The target is a resolvase/invertase-type recombinase catalytic domain-containing protein.

Target sequence: MEKYGYIRVSTKDQNPERQSAAFEKYGIRSENVYLDKASGKNFERPAYQKMLKMVKKGDVITIKSIDRLGRNYGEILDQWRFITKDLSAGIEVLDIIILFI

Starting antibody Fv, numbered sequentially along each chain: VH: EVKLVESGGGLVQPGGSLTLSCATSGFTFSDYNMYWVRQTPEKRLEWVAYIADDGYFQYYSDAVKGRFTISRDNAKNTLFLQMSRLKSEDTAVYYCARLLTYDMDYWGQGTSVTVSS VL: DVVMTQTPLSLPVSLGDQASISCRSSQSLLNSRGINSLHWYLQKPGQSPKLLIYKASNRFSGVPDRFSGSGSGTDFTLKISRVEAEDLGVYFCSQNPFGIEFTFGGGTKLEIK

Modelled complex:
């Protein structure tokens, strides 16, 4: 079982270090962390695609939030089904949906 | 100290527009996904809109889809809700909200929006 | 769509009483990691909602130990062992583990008899 981490940031002002630190707590090696810089609404995620090619049955992908999987809700569902059903891999989402107001 | 401060509410006629702002401080704003949540006069809580920490992804409840726009300025630590074609059903107290990602969560104090003739 | 149902709608108590509030979900809230994504908030009069309990049973920082959460899957309970005046207000359960939509129960008003 391999554990992978996926990071998406949109600008140089975004700090991926909090996501990286969380991944270390989950036992994810730095070589298994894949990072994409978002380019607006483009879903061309070369690191994401490279990660998916490495993933095998029983592996686990860790992401900050479910919106890392797609540009819209339909794509998120499609990627979720692909990872969990076609690849037979697990997904772990770090965010707890608890609102701070 | 974590603070979320909403502003821009007020009285608006049906069909009108308002832009709400949420000024944040005391945390690294760009690390957090954000919501707008509203509380109706009947005291029911409803989510309104969601925006990812990098602003890449937005999602809206069906009640406001096509009429409201959520946005953020990470350089200014500010969240926005641009509301248009307002209806009486949009009358509520609007809160901005931060998701718990690693350890902690807080709510703002809210700003009131009233839509009436 | 996930429906969250709270009972009772109103719970009159005397100070010092035990209180119990139920939240039921139309779908299981248990995720693949064995975590129930069910949270409890208290809204005191004139205030915004504040987090009390997260992940069904964990007290948020500063929350007194007289508050406890329990349950799994679709049925959850919040208990207050000895109600104090500061506990009065409206209690909301919340969650939506599927997608990004966040849903709340209709609320339970804890009030003096």

All structures and binding effects here are computed estimates that still need experimental confirmation.

For the binder carrying light-chain F98G, predicted association with the target is on par with the starting design, which remains the incumbent. In CDR-L3, F98 rests against target L77, whereas glycine only grazes target I66, W80, V93 and I96. The pose shifts and new contacts form, including heavy-chain Y35 against target I98 and a hydrogen bond from heavy-chain D53 to target Q14. These may offset the missing ring.

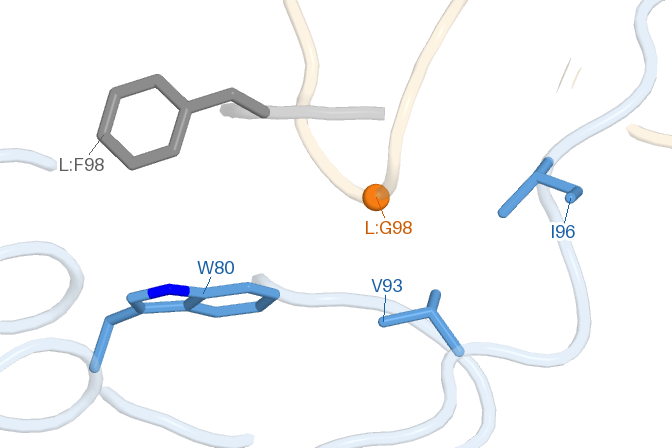
Light-chain F98G, with the old binder overlaid on the new pose, the old side chain gray, the new orange, and target W80, V93 and I96 blue. In every panel, a dashed line is a polar contact in that particular model; the text counts only contacts that most of the models share.

Heavy-chain D53E, compared with the incumbent, is predicted to reduce affinity. D53 in CDR-H2 forms salt bridges with target K64 and R68. Glutamate keeps the charge, so its extra length may be the problem, but the mutant cannot be placed reliably enough to tell.

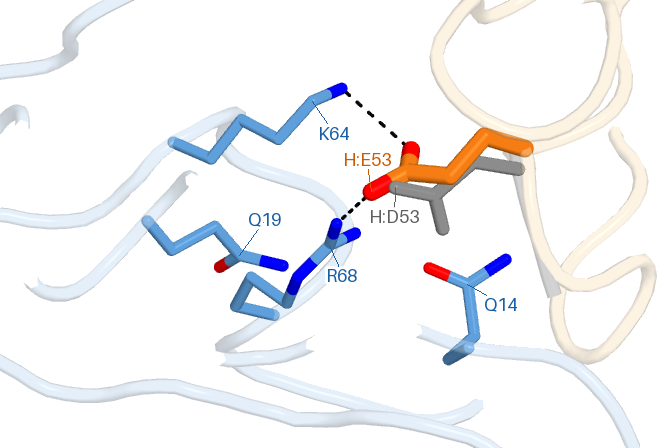
Heavy-chain D53E with target Q14, Q19, K64 and R68.

Light-chain F102M is likely an improvement, and becomes the incumbent. The CDR-L3 phenylalanine lies against target I97, I98 and L99, while methionine has no persistent contact. The pose shifts, bringing heavy-chain D53 against target K64 and removing the packing of heavy-chain D54 against target S10. The benefit may come from this resettling.

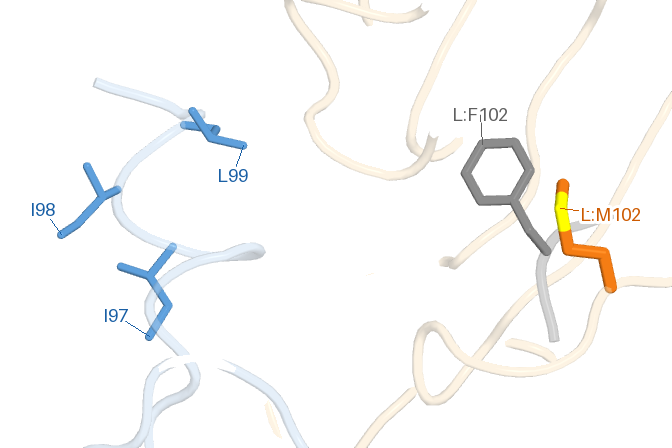
Light-chain F102M with target I97, I98 and L99.

With heavy-chain M104K added, modelled association is favored over the incumbent, and the replacement is kept. Neither side chain at this CDR-H3 position consistently reaches the target. Nearby heavy-chain T101 gains contact with target D95, which suggests an indirect effect on the loop, though the contacts do not establish a cause.

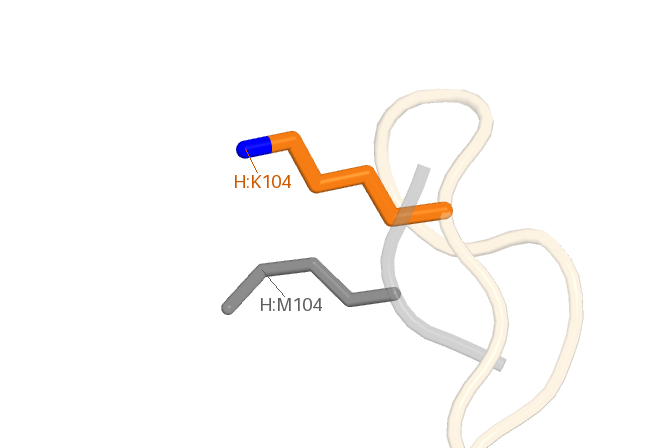
Heavy-chain M104K, with no target residue near enough to draw.

Heavy-chain Y59R is predicted to lower affinity relative to the incumbent. Both side chains lie against target Y73 from CDR-H2, but a flexible, charged arginine may suit that ring less well than tyrosine does. Heavy-chain Y56 also trades its contact with target R8 for target S39.

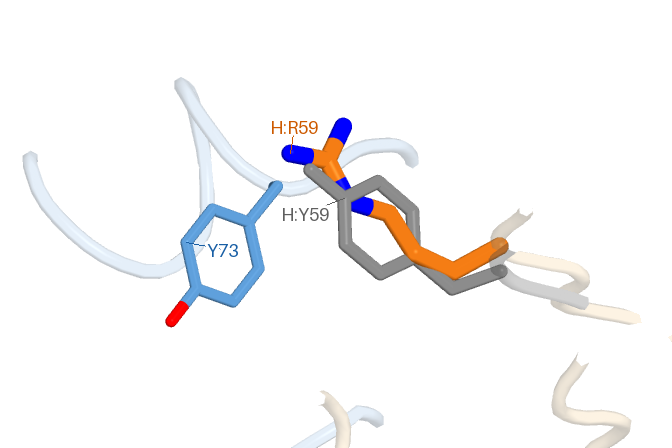
Heavy-chain Y59R with target Y73.

Heavy-chain D54S is likely a setback. The CDR-H2 aspartate forms a salt bridge with target R8, whereas neutral serine only brushes target Q14. Heavy-chain Y56 also loses its packing against target R8, A38 and F43, so the charge pair may help position the neighboring ring.

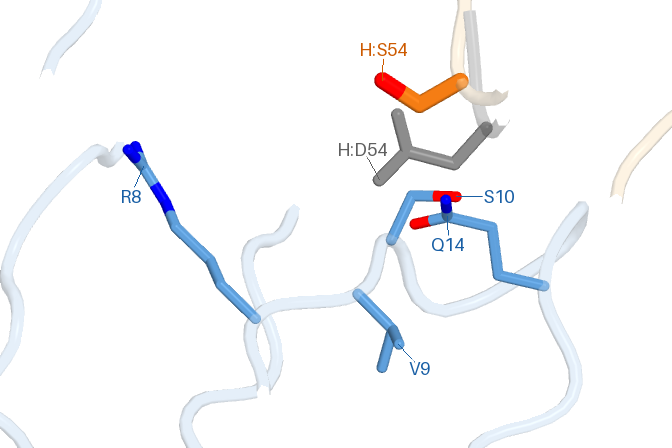
Heavy-chain D54S with target R8, V9, S10 and Q14.

For light-chain F98G, now made in the current incumbent, predicted association is strongly disfavored. Here F98 nestles against target I66, L77 and W80, and glycine retains only a faint contact with I66. Heavy-chain T101 also loses its packing against target D95. The replacement was neutral earlier, so the ring seems to matter more once it occupies this hydrophobic patch.

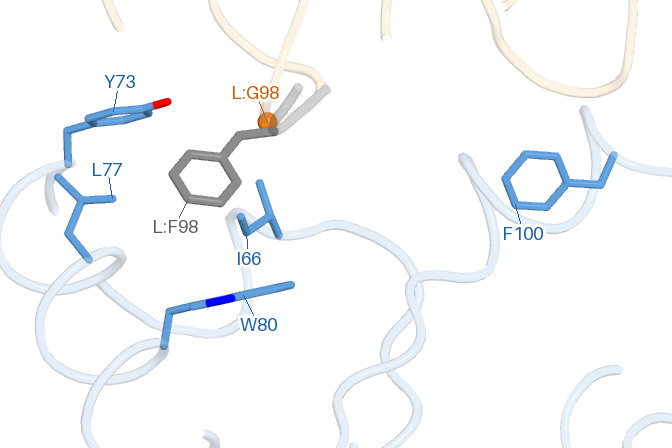
Light-chain F98G with target I66, Y73, L77, W80 and F100.

Heavy-chain Y50H, compared with the incumbent, is predicted to reduce affinity sharply. Y50 in CDR-H2 hydrogen-bonds to target D67. The shorter histidine may fail to reach that carboxylate, although the mutant's pose is too uncertain to confirm this.

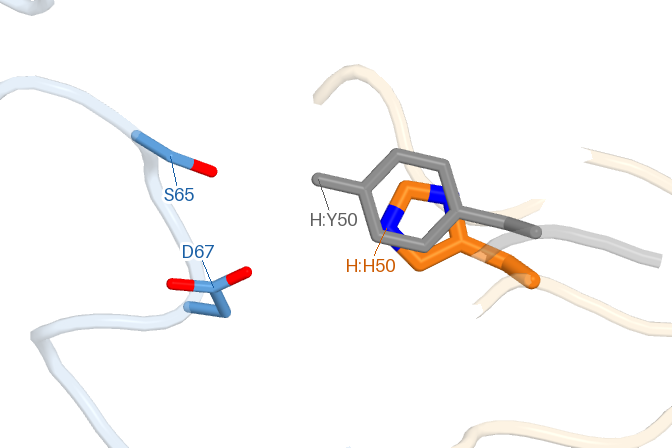
Heavy-chain Y50H with target S65 and D67.

Heavy-chain F57V is likely a step backward. The CDR-H2 ring spans target D67, R71, N72 and I76, while valine reaches only D67 and R71. Heavy-chain Y59 gains hydrogen bonds to the target backbone at G70 and N72, apparently too little to repay the lost coverage.

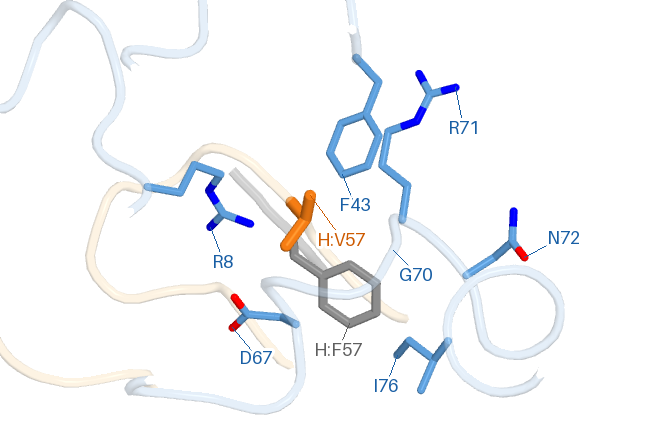
Heavy-chain F57V with target residues including D67, R71, N72 and I76.

For the binder carrying heavy-chain Y56N, computed association is disfavored relative to the incumbent. The CDR-H2 tyrosine sits against target R8, A38 and F43, but asparagine merely skims target R8, S10 and A38. A small amide probably cannot replace a broad ring beside arginine and phenylalanine.

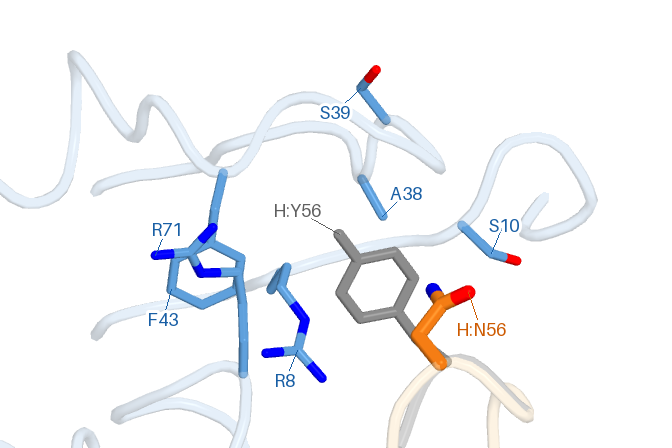
Heavy-chain Y56N with target residues including R8, S10, A38 and F43.

Heavy-chain N33Q is predicted to weaken binding compared with the incumbent. N33 in CDR-H1 hydrogen-bonds to target D95, while glutamine makes only glancing contact with target K64, S65 and D95. The added methylene probably carries the amide out of bonding position.

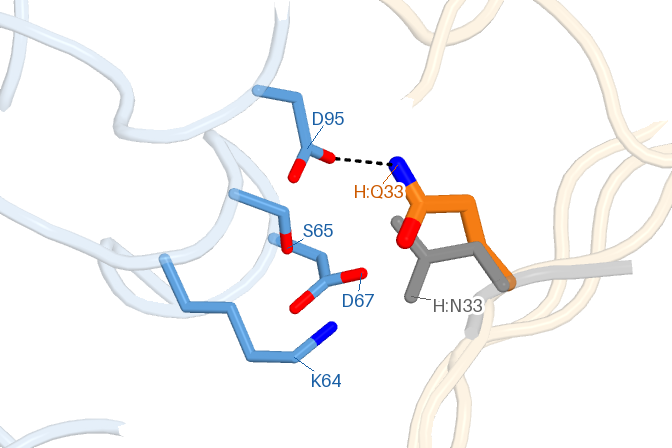
Heavy-chain N33Q with target K64, S65, D67 and D95.

Heavy-chain F57S is likely a setback. Serine gives up the ring's packing against target D67, R71, N72 and I76, and scarcely reaches target R8 and D67. Heavy-chain Y59 again picks up contacts without rescuing the mutant. Since valine and serine both fall short, side-chain size appears to matter here.

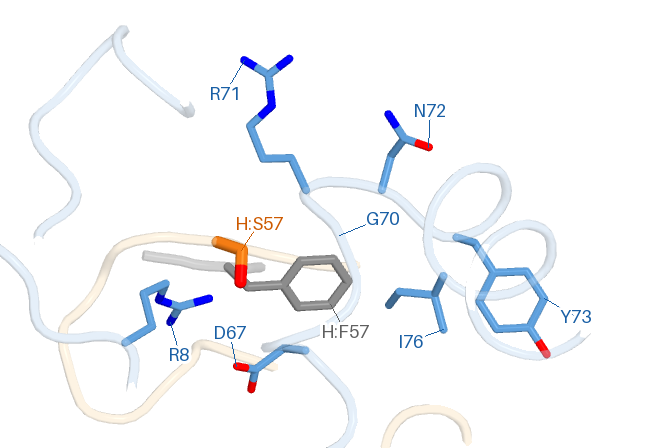
Heavy-chain F57S with target residues including R8, D67, R71, N72 and I76.

For the binder carrying light-chain G99Y, predicted association is favored, and this mutant becomes the incumbent. The CDR-L3 glycine hardly meets target I96, whereas tyrosine lies against both I96 and I98. Light-chain I35 and K55 also gain contact with target I98, and light-chain R33 with target I101. The gain plausibly comes from covering more of this hydrophobic stretch.

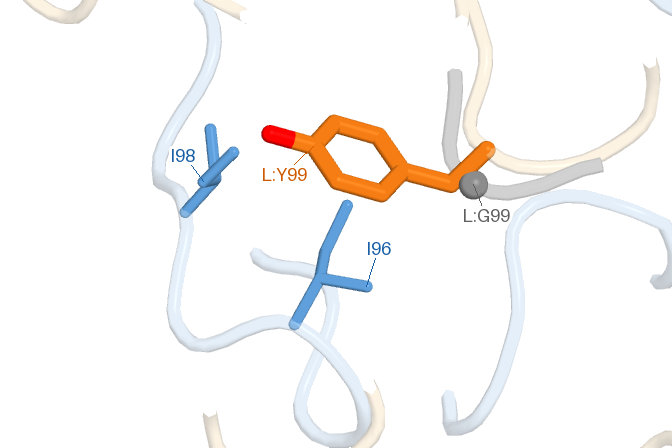
Light-chain G99Y with target I96 and I98.

Heavy-chain Y56D, compared with the new incumbent, is predicted to reduce affinity greatly. Y56 now contacts target R8, S10, A38 and F43, while aspartate only grazes S10. No salt bridge to target R8 appears in exchange, which suggests that this site needs the ring's surface more than an opposite charge.

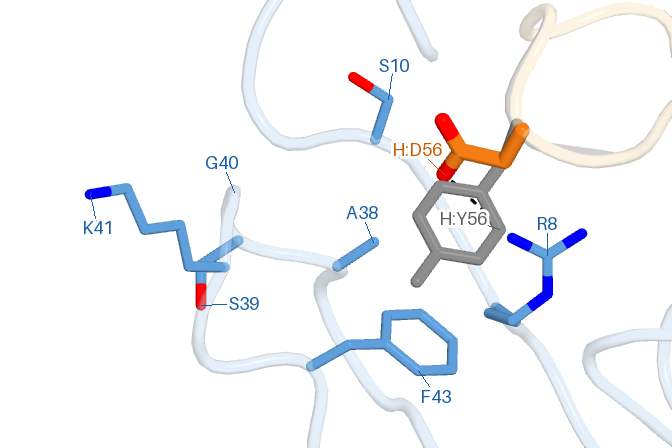
Heavy-chain Y56D with target residues including R8, S10, A38 and F43.

Heavy-chain Y56N, repeated in this background, is likely a large setback. The same tyrosine packing dwindles to marginal contact with target R8 and A38, and light-chain S32 loses its packing against target I101. A small polar side chain again seems unable to fill the site.

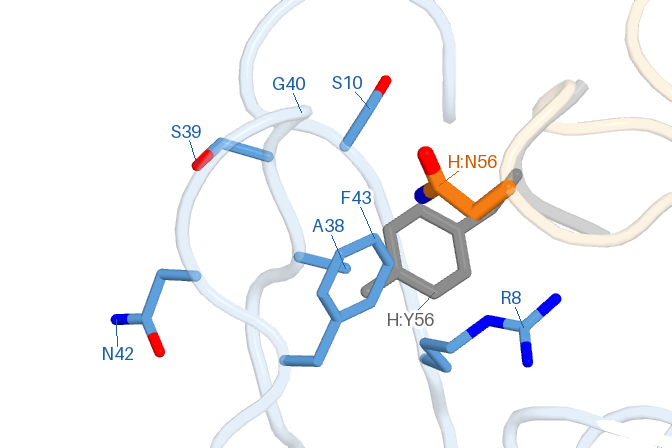
Heavy-chain Y56N with target residues including R8, S10, A38 and F43.

With light-chain Y99D, modelled association is disfavored relative to the incumbent. Aspartate keeps contact with target I96 and reaches I66, but loses I98 and puts a negative charge near target D95. Light-chain I35 also leaves target I98. Repulsion and reduced hydrophobic cover may both contribute.

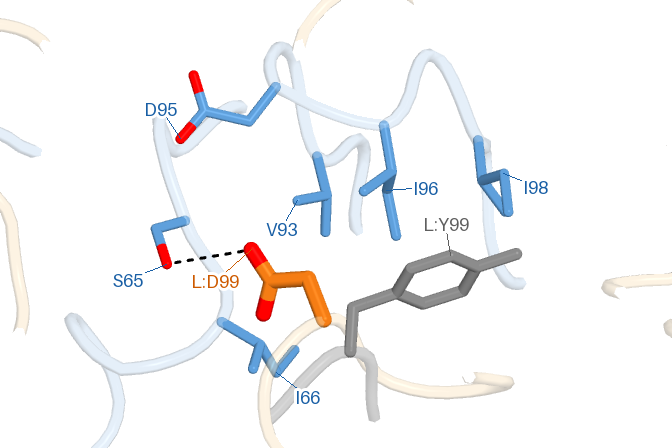
Light-chain Y99D with target residues including I66, D95, I96 and I98.

Heavy-chain L100G is predicted to bind far more weakly than the incumbent. The CDR-H3 leucine only brushes target D95 and I96, and glycine makes no lasting contact, so the direct loss explains little. However, heavy-chain T101 loses its packing against target D95, and heavy-chain Y102 loses its backbone hydrogen bond to that residue. Glycine may loosen the loop that presents them.

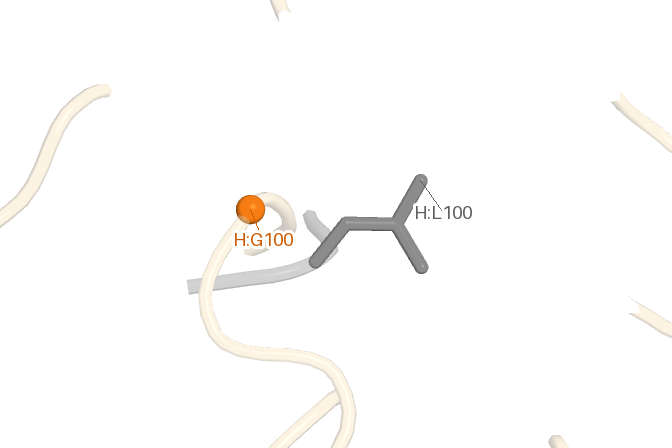
Heavy-chain L100G, with no target residue near enough to draw.

The best design overall carries light-chain G99Y+F102M and heavy-chain M104K. It is predicted to bind far better than the starting design, and its interface is modelled with confidence.

Final sequence: VH: EVKLVESGGGLVQPGGSLTLSCATSGFTFSDYNMYWVRQTPEKRLEWVAYIADDGYFQYYSDAVKGRFTISRDNAKNTLFLQMSRLKSEDTAVYYCARLLTYDKDYWGQGTSVTVSS VL: DVVMTQTPLSLPVSLGDQASISCRSSQSLLNSRGINSLHWYLQKPGQSPKLLIYKASNRFSGVPDRFSGSGSGTDFTLKISRVEAEDLGVYFCSQNPFYIEMTFGGGTKLEIK

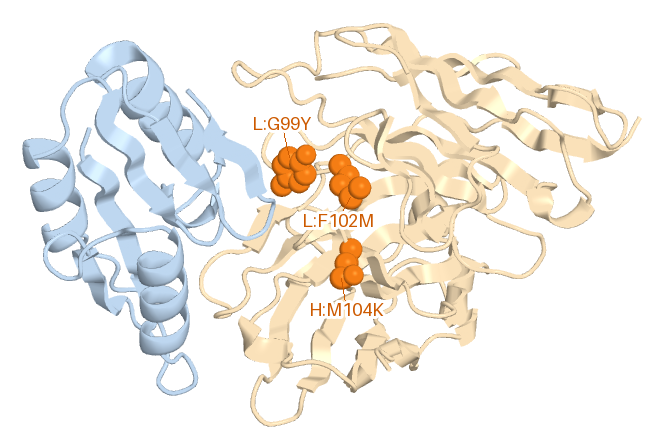
The final complex, with the target pale blue, the binder pale orange and the side chains that differ from the start as orange spheres.

Against this target, the predictions favor closely fitted polar groups on the heavy chain. These are D53 for target K64 and R68, D54 for target R8, N33 for target S65 and D95, and Y50 for target D67. Heavy-chain D31 also pairs with target R18, though its contribution is untested.

They also favor broad aromatic side chains. Heavy-chain Y56 covers target R8, A38 and F43, heavy-chain F57 spans target D67, R71, N72 and I76, and heavy-chain Y59 meets target Y73. Light-chain F98 suits the hydrophobic patch of target I66, L77 and W80, and light-chain Y99 suits target I96 and I98. Light-chain M102 and heavy-chain L100 and K104 are preferred despite little direct contact, perhaps because they shape the pose and loops.

The predictions argue against shrinking those aromatic rings, lengthening heavy-chain N33 or D53, removing the charge of heavy-chain D54, placing an acid at light-chain 99 beside target D95, or putting glycine at heavy-chain 100.